Shaping a nanobody against a Sarcina receiver domain

The target is the Cyclic-phosphate processing Receiver domain-containing protein from unclassified Sarcina, possibly just one domain of it: MSLYIYIDDTRKPIFTDCIWAKDYEGAITAVENNAKDNHLIIDFDHDLGTEKTGYDLAKWLVANQYTGDFRVHSMYPVGHKNISDLLKQYGWREFY

The starting binder is a nanobody (VHH) of 112 residues: EVQLVESGGGLVQAGGSLRLSCVASGITLENSINAWYRQPPGNERDWVATILLEYTFYADSVKGRFTVSRDNAKNTLYLQMNSLEPEDTATYYCWDNYKDIWGQGTLVTVSS

Here is the predicted structure of the unmutated complex.
Amino acid sequence: MSLYIYIDDTRKPIFTDCIWAKDYEGAITAVENNAKDNHLIIDFDHDLGTEKTGYDLAKWLVANQYTGDFRVHSMYPVGHKNISDLLKQYGWREFY
Amino acid sequence: EVQLVESGGGLVQAGGSLRLSCVASGITLENSINAWYRQPPGNERDWVATILLEYTFYADSVKGRFTVSRDNAKNTLYLQMNSLEPEDTATYYCWDNYKDIWGQGTLVTVSS
């Protein structure tokens, strides 16, 4: 079916029927464990409190040929644009 | 003027059904996250259901009984509530994430 993965190191998801991934490695684990059986819906932040960012995750998703739907809740406009532009180029659908 | 207007609340017997509507004006619901929340008397507002794109998500307490849907042509959000229980008594609110706007609420009272 579909799975909502919310990525943020500190802020809680807007609803509870989702996976909350708090960092880059957690997000990768959530995707790897679930993408075979689920359509991915990913809600990105840019700043994850570590060296790796939401943009690094977007690059990883593209490099590994994942697809899905996404939004970006980051208040950092450059981070938002980088994630959005990359994912749209590789067939992901943005919602808001 | 941007607003959300709920309707369809009322008094219903336990085991019954109601359909709530939320009509949006001044905004378009289609590409936003929309949700239903409810506030039981004397309690905090609780999440009920969310729709985004064609996907739906539900609180555990309502799974299998409630269905959220959206008619993009009518710019309207719906909540179909079946097998209603007295614990479902609350004021139900619709919400739009993009504009962070709430409706006025519609009261649902479920009696035994």

The site on the target combines strand residues S2, L3, Y4, H39, I41, D69 and R71 with loop residues I14, F15, T16, D17 and R93 through Y96. It offers aromatic and aliphatic surface interspersed with charges. Nanobody positions are numbered straight along the chain, not by an antibody scheme.

Every structure and binding outcome here is a prediction from modeling, not a measurement. Each step mutates the parent, meaning the best design so far, and is judged against it.

1. Does the F57N variant outperform the parent at binding? Result: No, it is predicted to underperform by a wide margin. In the parent, F57 of CDR2 rests against the target's Y4, F15 and D17. Asparagine is smaller and polar, a poor substitute for a ring among aromatic neighbors. The variant cannot be placed on the target with confidence, so its contacts are unknown, but the ring may help seat the whole binder. The parent is kept.

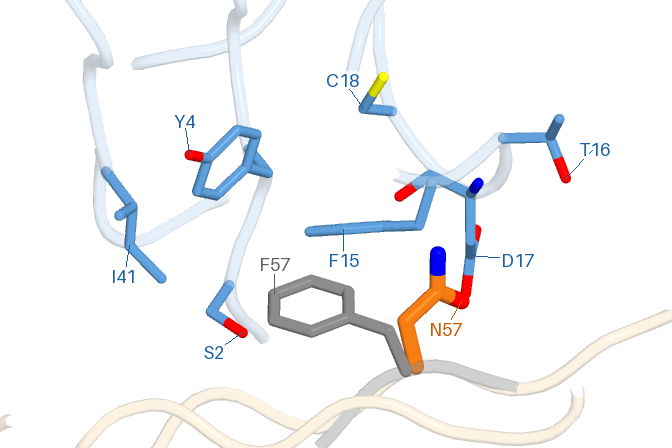
F57N, laid onto the parent's pose near target Y4, F15 and D17, with the old side chain gray, the new one orange and target residues blue. Throughout, dashed lines are the polar contacts of just the one model drawn; the discussion ignores those that don't recur across predictions.

2. If I33L is made, does binding to the target suffer? Result: No, predicted binding holds about steady. In CDR1, isoleucine contacts target I14, R71 and F95. Leucine trades R71 for Y4 and shows a backbone hydrogen bond with target Y96. Elsewhere, binder F57 gains target I41 while binder L52 loses target F15. The two hydrophobic side chains are the same size, and the exchanges seem to cancel. The mutation is not carried forward.

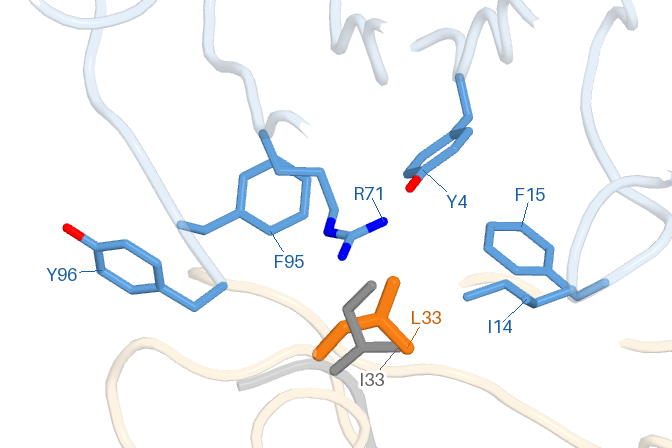
I33L among target Y4, I14, R71, F95 and Y96.

3. After L52I and Y55I together, does the binder hold the target more or less avidly? Result: Less avidly, the model suggests. Both positions are in CDR2. I52 keeps target Y4, F15 and F95 but loses I41. I55 reaches target L3 and Y4, yet cannot make the tyrosine's hydrogen bonds to target H39 and D69. Binder E54 gains a hydrogen bond to target S2, while framework Y37 loses one to the backbone of target I14. The lost polar contacts may outweigh the gains, though neither mutation can be blamed separately. Both are dropped.

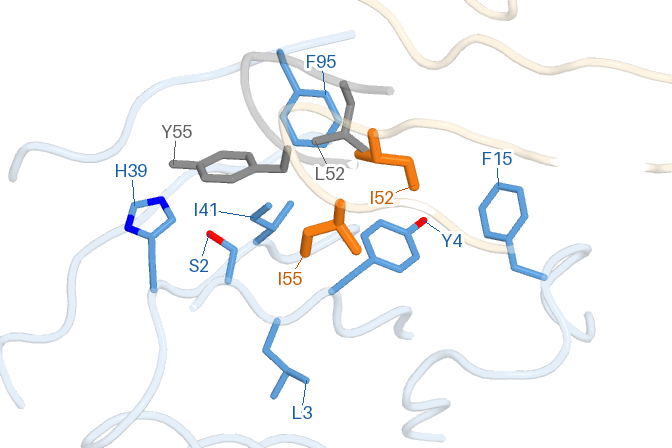
L52I and Y55I with target S2, L3, Y4, F15, H39, I41 and F95.

4. Following N97D, how does the binder compare with the parent? Result: It is predicted to bind worse. N97 in CDR3 only grazes target R71 and Y96, whereas aspartate forms a salt bridge with R71. Binder L52 also loses target F15. The new charge pair looks attractive, and the contacts do not readily explain the decline. One possibility is that it fails to repay the cost of stripping water from the charges. Asparagine stays.

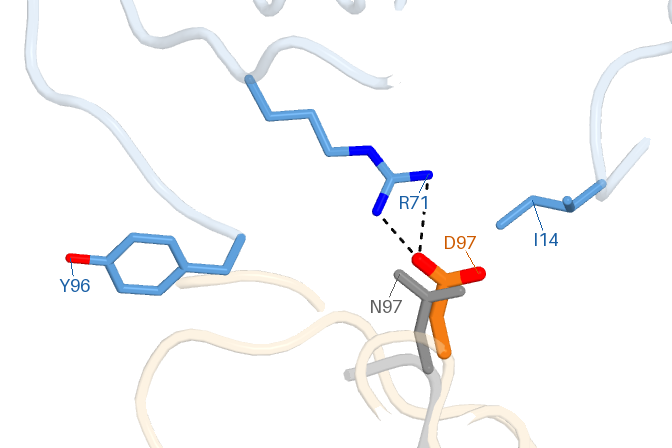
N97D beside target I14, R71 and Y96.

5. Is the L53Q variant going to bind the target worse? Result: Yes, worse, according to the prediction. L53 in CDR2 lies against target D69, R93 and F95. Glutamine retains R93 and F95, loses D69 and adds no hydrogen bond, and binder L52 again slips off target F15. A flexible amide probably covers the phenyl ring and the arginine's hydrocarbon stem less well than leucine does. The parent is unchanged.

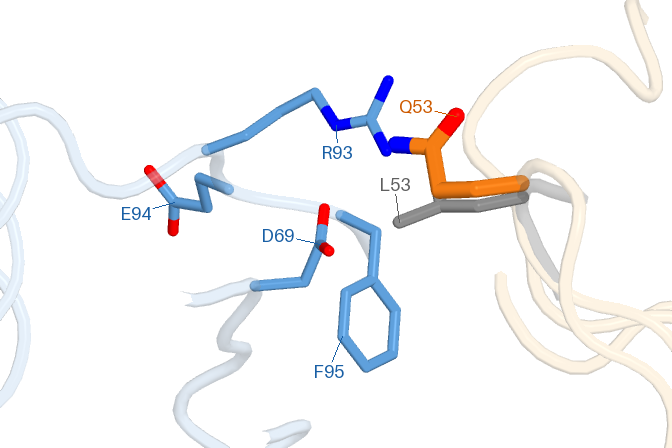
L53Q near target D69, R93, E94 and F95.

6. What is the consequence of L52V for binding? Result: Enhanced binding is predicted. Leucine touches target Y4, F15, I41 and F95, while the shorter valine touches only Y4 and F95. Meanwhile, binder F57 gains contact with target I41. A compact hydrophobic residue may leave the neighboring ring room to settle, although that same F57 contact appears in step 2 without a net benefit. The L52V variant becomes the parent.

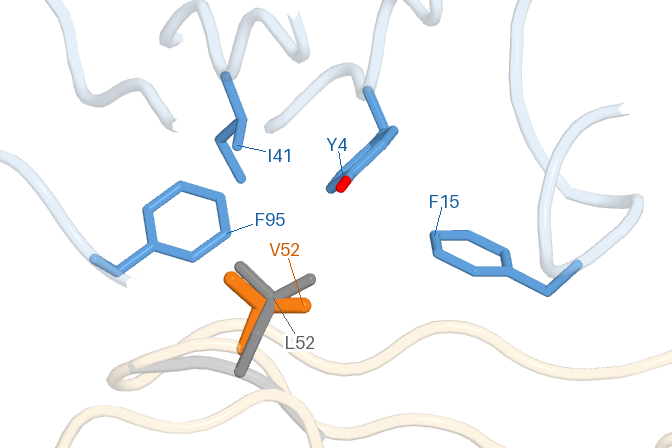
L52V among target Y4, F15, I41 and F95.

7. Does the variant with F57Y and Y58H outperform the parent? Result: No, its computed binding is far poorer. Y57 keeps target Y4, F15 and D17 and adds a hydrogen bond to S2, but gives up I41. Next door in CDR2, Y58 has a backbone hydrogen bond to target D17, which H58 merely brushes. The added hydroxyl may shift the ring, or histidine may disturb the local backbone; the pair does not tell us which. Neither is retained.

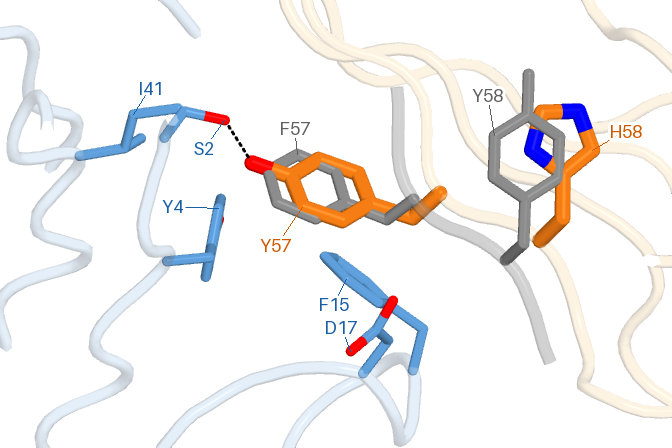
F57Y and Y58H with target S2, Y4, F15, D17 and I41.

8. If Y55R is made, does binding suffer? Result: Yes, binding is expected to suffer. Arginine still lies against target S2, H39 and I41, but replaces the tyrosine's hydrogen bonds to H39 and D69 with a bond to S2. It forms no salt bridge with target D69, despite the opposite charge. A rigid ring with a polar tip seems to fit here better than a long, mobile cation. Tyrosine stays.

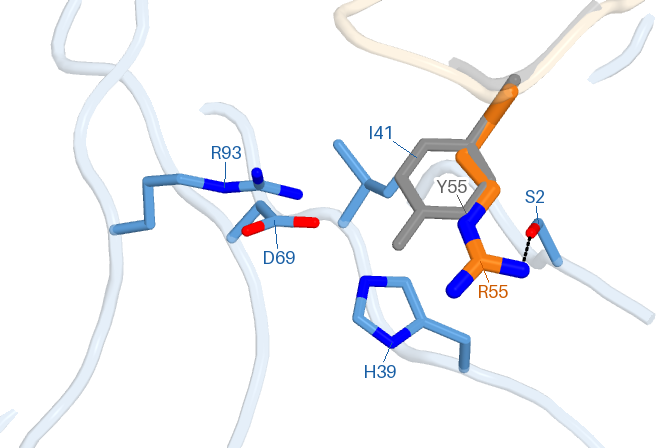
Y55R near target S2, H39, I41, D69 and R93.

9. After N97W, does the binder hold the target more or less avidly? Result: Much less avidly, by prediction. Tryptophan presses against target I14, R71 and Y96, which asparagine only skims. However, binder I33 loses target R71 and the backbone hydrogen bond with target Y96 that it has in this parent, and binder L53 loses target R93. The bulky indole appears to gain its contacts by displacing others. It is not kept.

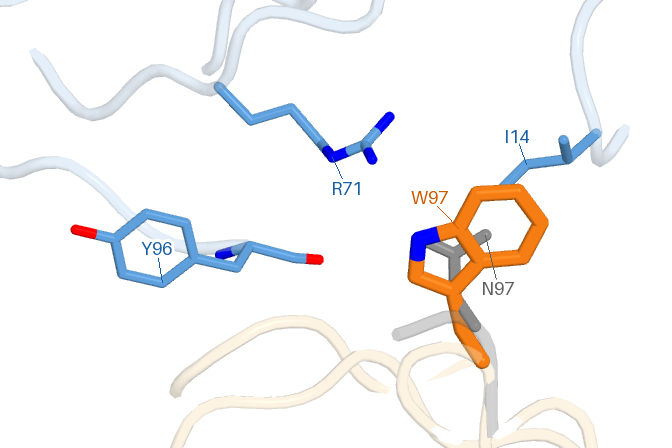
N97W beside target I14, R71 and Y96.

10. Following L53Y, how does the binder compare with the parent? Result: It binds better in the model. Tyrosine preserves the contacts with target D69, R93 and F95, extends to E94 and hydrogen bonds to that residue's backbone. Binder S32 gains a hydrogen bond to the backbone of target Y96, while binder Y55 loses its bond to target D69. A broad ring plausibly covers this stretch near the target's C-terminus more fully than leucine. The new parent carries L52V and L53Y.

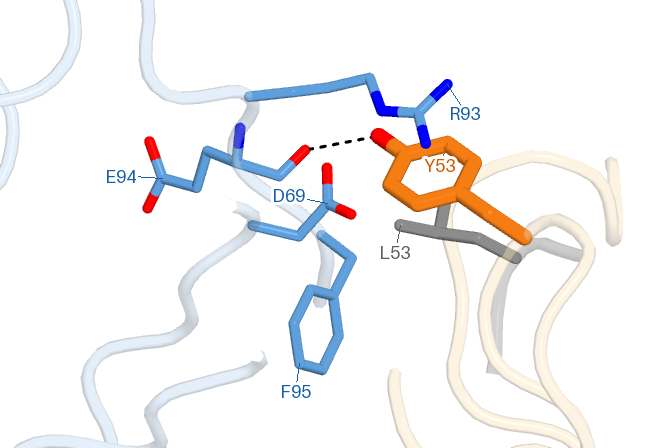
L53Y with target D69, R93, E94 and F95.

11. Is the F57M variant going to bind worse? Result: Yes, far worse, as modeled. Phenylalanine spans target Y4, F15, D17 and I41. Methionine contacts only F15, and the binder adopts a different pose. Because methionine is hydrophobic too, this and step 1 suggest that the position needs the flat, rigid shape of a ring as well as a nonpolar surface. F57 remains.

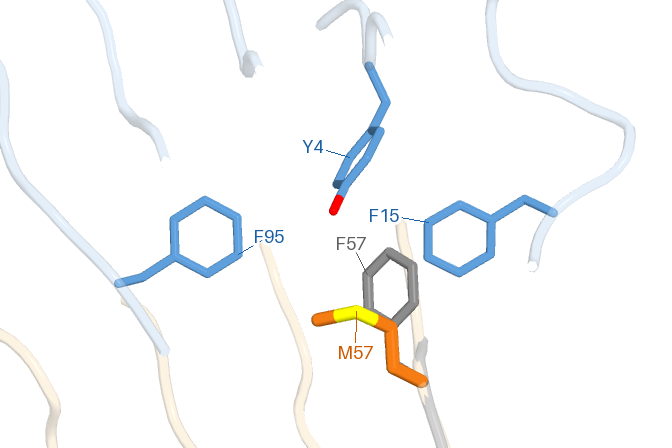
F57M near target Y4, F15 and F95, with the parent laid onto the variant's pose.

12. What is the consequence of combining V52I and Y53S? Result: Sharply reduced binding is predicted. In this parent, V52 touches only target F95, and isoleucine adds Y4, F15 and I41. Serine hydrogen bonds to target R93 but gives up the tyrosine's coverage of D69, R93, E94 and F95, along with the bond to the E94 backbone. Losing the ring and adding bulk at 52 could each contribute, given steps 6 and 10. Both mutations are discarded.

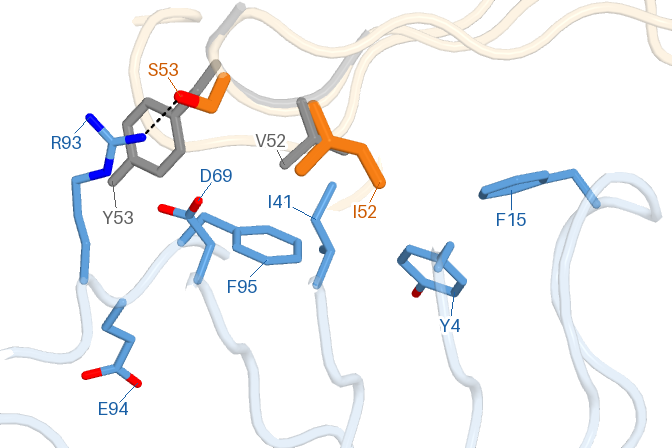
V52I and Y53S among target Y4, F15, I41, D69, R93, E94 and F95.

13. Does N97D, made on the present parent, outperform it? Result: No, it underperforms in the prediction. As in step 4, aspartate turns a glancing contact into a salt bridge with target R71. This time, binder S32 and I33 both lose their hydrogen bonds to the backbone of target Y96. Together with the tryptophan result, this suggests that engaging R71 more strongly from position 97 comes at a cost elsewhere. Asparagine is kept.

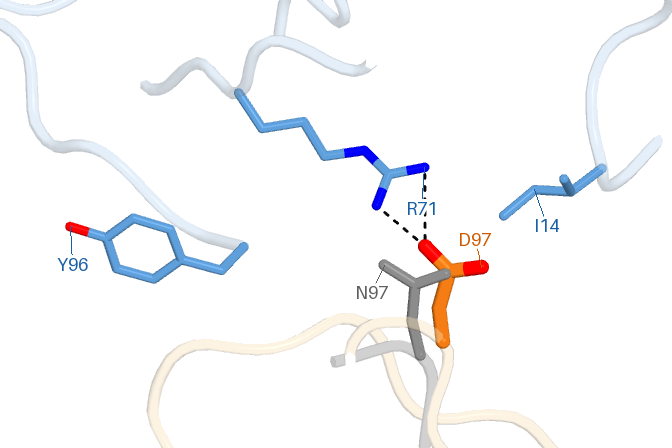
N97D with target I14, R71 and Y96.

14. If N31W and Y55Q are made together, does binding suffer? Result: Yes, predicted binding suffers greatly. N31 in CDR1 rests on target Y96 and shares a backbone hydrogen bond with it, whereas tryptophan hardly reaches it. Q55 keeps target S2 and I41 and hydrogen bonds to S2, but leaves H39. Binder S32 also loses its bond to target Y96, and binder E54 its salt bridge with target R93. Both CDR1 and CDR2 seem to loosen, and the mutations' shares cannot be separated. The parent stands.

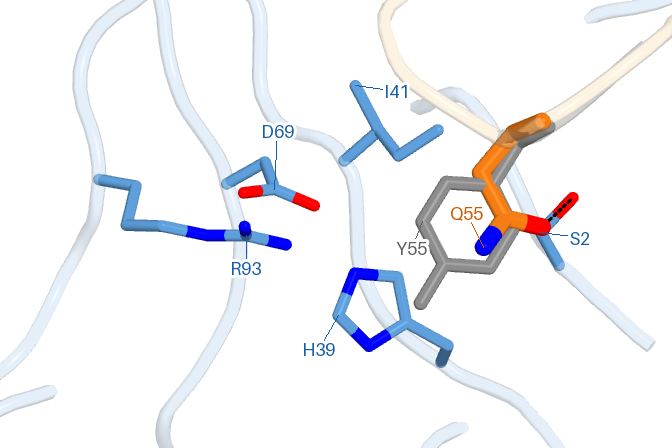
Y55Q near target S2, H39, I41, D69 and R93.

15. After I33L and Y53F together, does the binder hold the target more or less avidly? Result: More avidly, the model indicates. L33 exchanges target R71 for Y4 and I14, keeping F95 and the backbone bond with Y96. F53 covers the same target residues as tyrosine without the hydrogen bond to E94, so that bond appears dispensable. Binder V52 gains target I41 and binder F57 gains target S2, while binder S32 loses its bond to target Y96. Closer nonpolar packing may explain the gain. I33L alone is neutral in step 2, but on a different parent, so neither mutation gets sole credit. Both are carried forward.

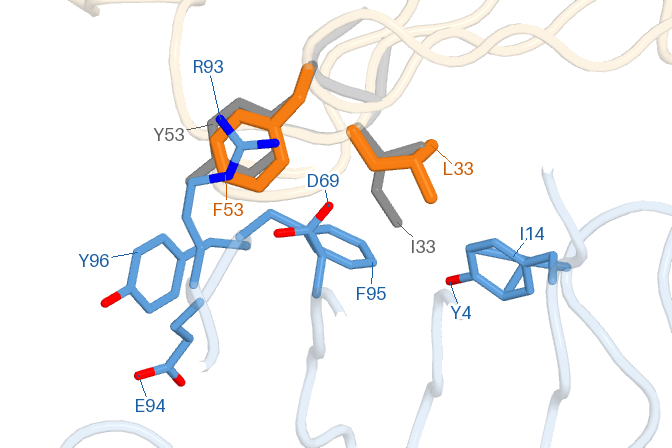
I33L and Y53F with target Y4, I14, D69, R93, E94, F95 and Y96.

16. Following L33G, how does the binder compare with the parent? Result: It is predicted to bind far worse. Glycine keeps the backbone hydrogen bond with target Y96 but has no side chain to meet target Y4, I14 and F95. Binder S32 and N97 gain hydrogen bonds to that Y96 backbone, which apparently cannot make up for the vacated hydrophobic patch and a probably more flexible loop. Leucine stays.

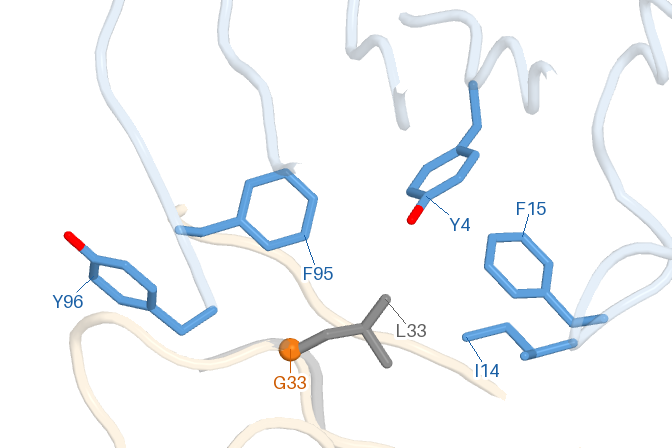
L33G among target Y4, I14, F15, F95 and Y96.

The best design overall comes from step 15 and carries I33L, L52V and L53F. Its modeled interface is confident, and it is predicted to bind far better than the starting nanobody: EVQLVESGGGLVQAGGSLRLSCVASGITLENSLNAWYRQPPGNERDWVATIVFEYTFYADSVKGRFTVSRDNAKNTLYLQMNSLEPEDTATYYCWDNYKDIWGQGTLVTVSS

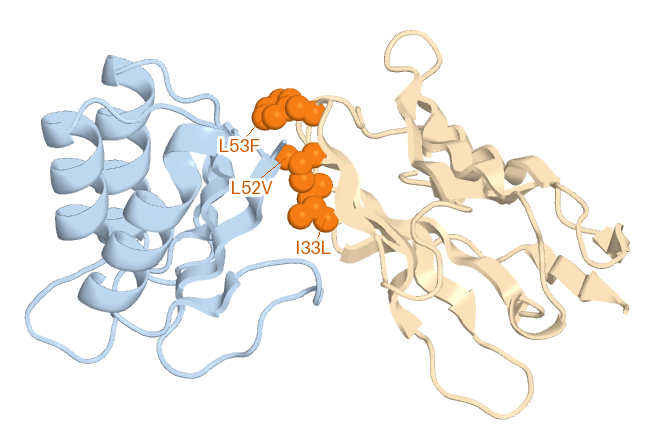
The whole final complex, with the target pale blue, the binder pale orange and the side chains that differ from the start as orange spheres.

What does this target want from a binder? The predictions favor well-fitted hydrophobic side chains over its Y4, I14, F15, I41 and F95. On the binder, that means phenylalanine at 57, leucine or isoleucine at 33, and a compact valine at 52. Position 53 favors an aromatic ring across target D69 and R93 through F95, and position 55 favors tyrosine against target S2, H39 and I41.

Around this core, the favored design keeps backbone hydrogen bonds from binder N31 and L33 to target Y96 and from binder Y58 to target D17. Binder E54 and K63 form salt bridges with target R93 and D17, respectively, and framework Y37, W47 and T50 meet the target's I14 to D17 loop. These contacts are not tested in isolation.

The predictions disfavor nonaromatic replacements at binder positions 55 and 57, small or flexible polar residues at 53, glycine at 33, and aspartate or tryptophan in place of N97. In these models, a new hydrogen bond or salt bridge is seldom worth the existing contacts it displaces.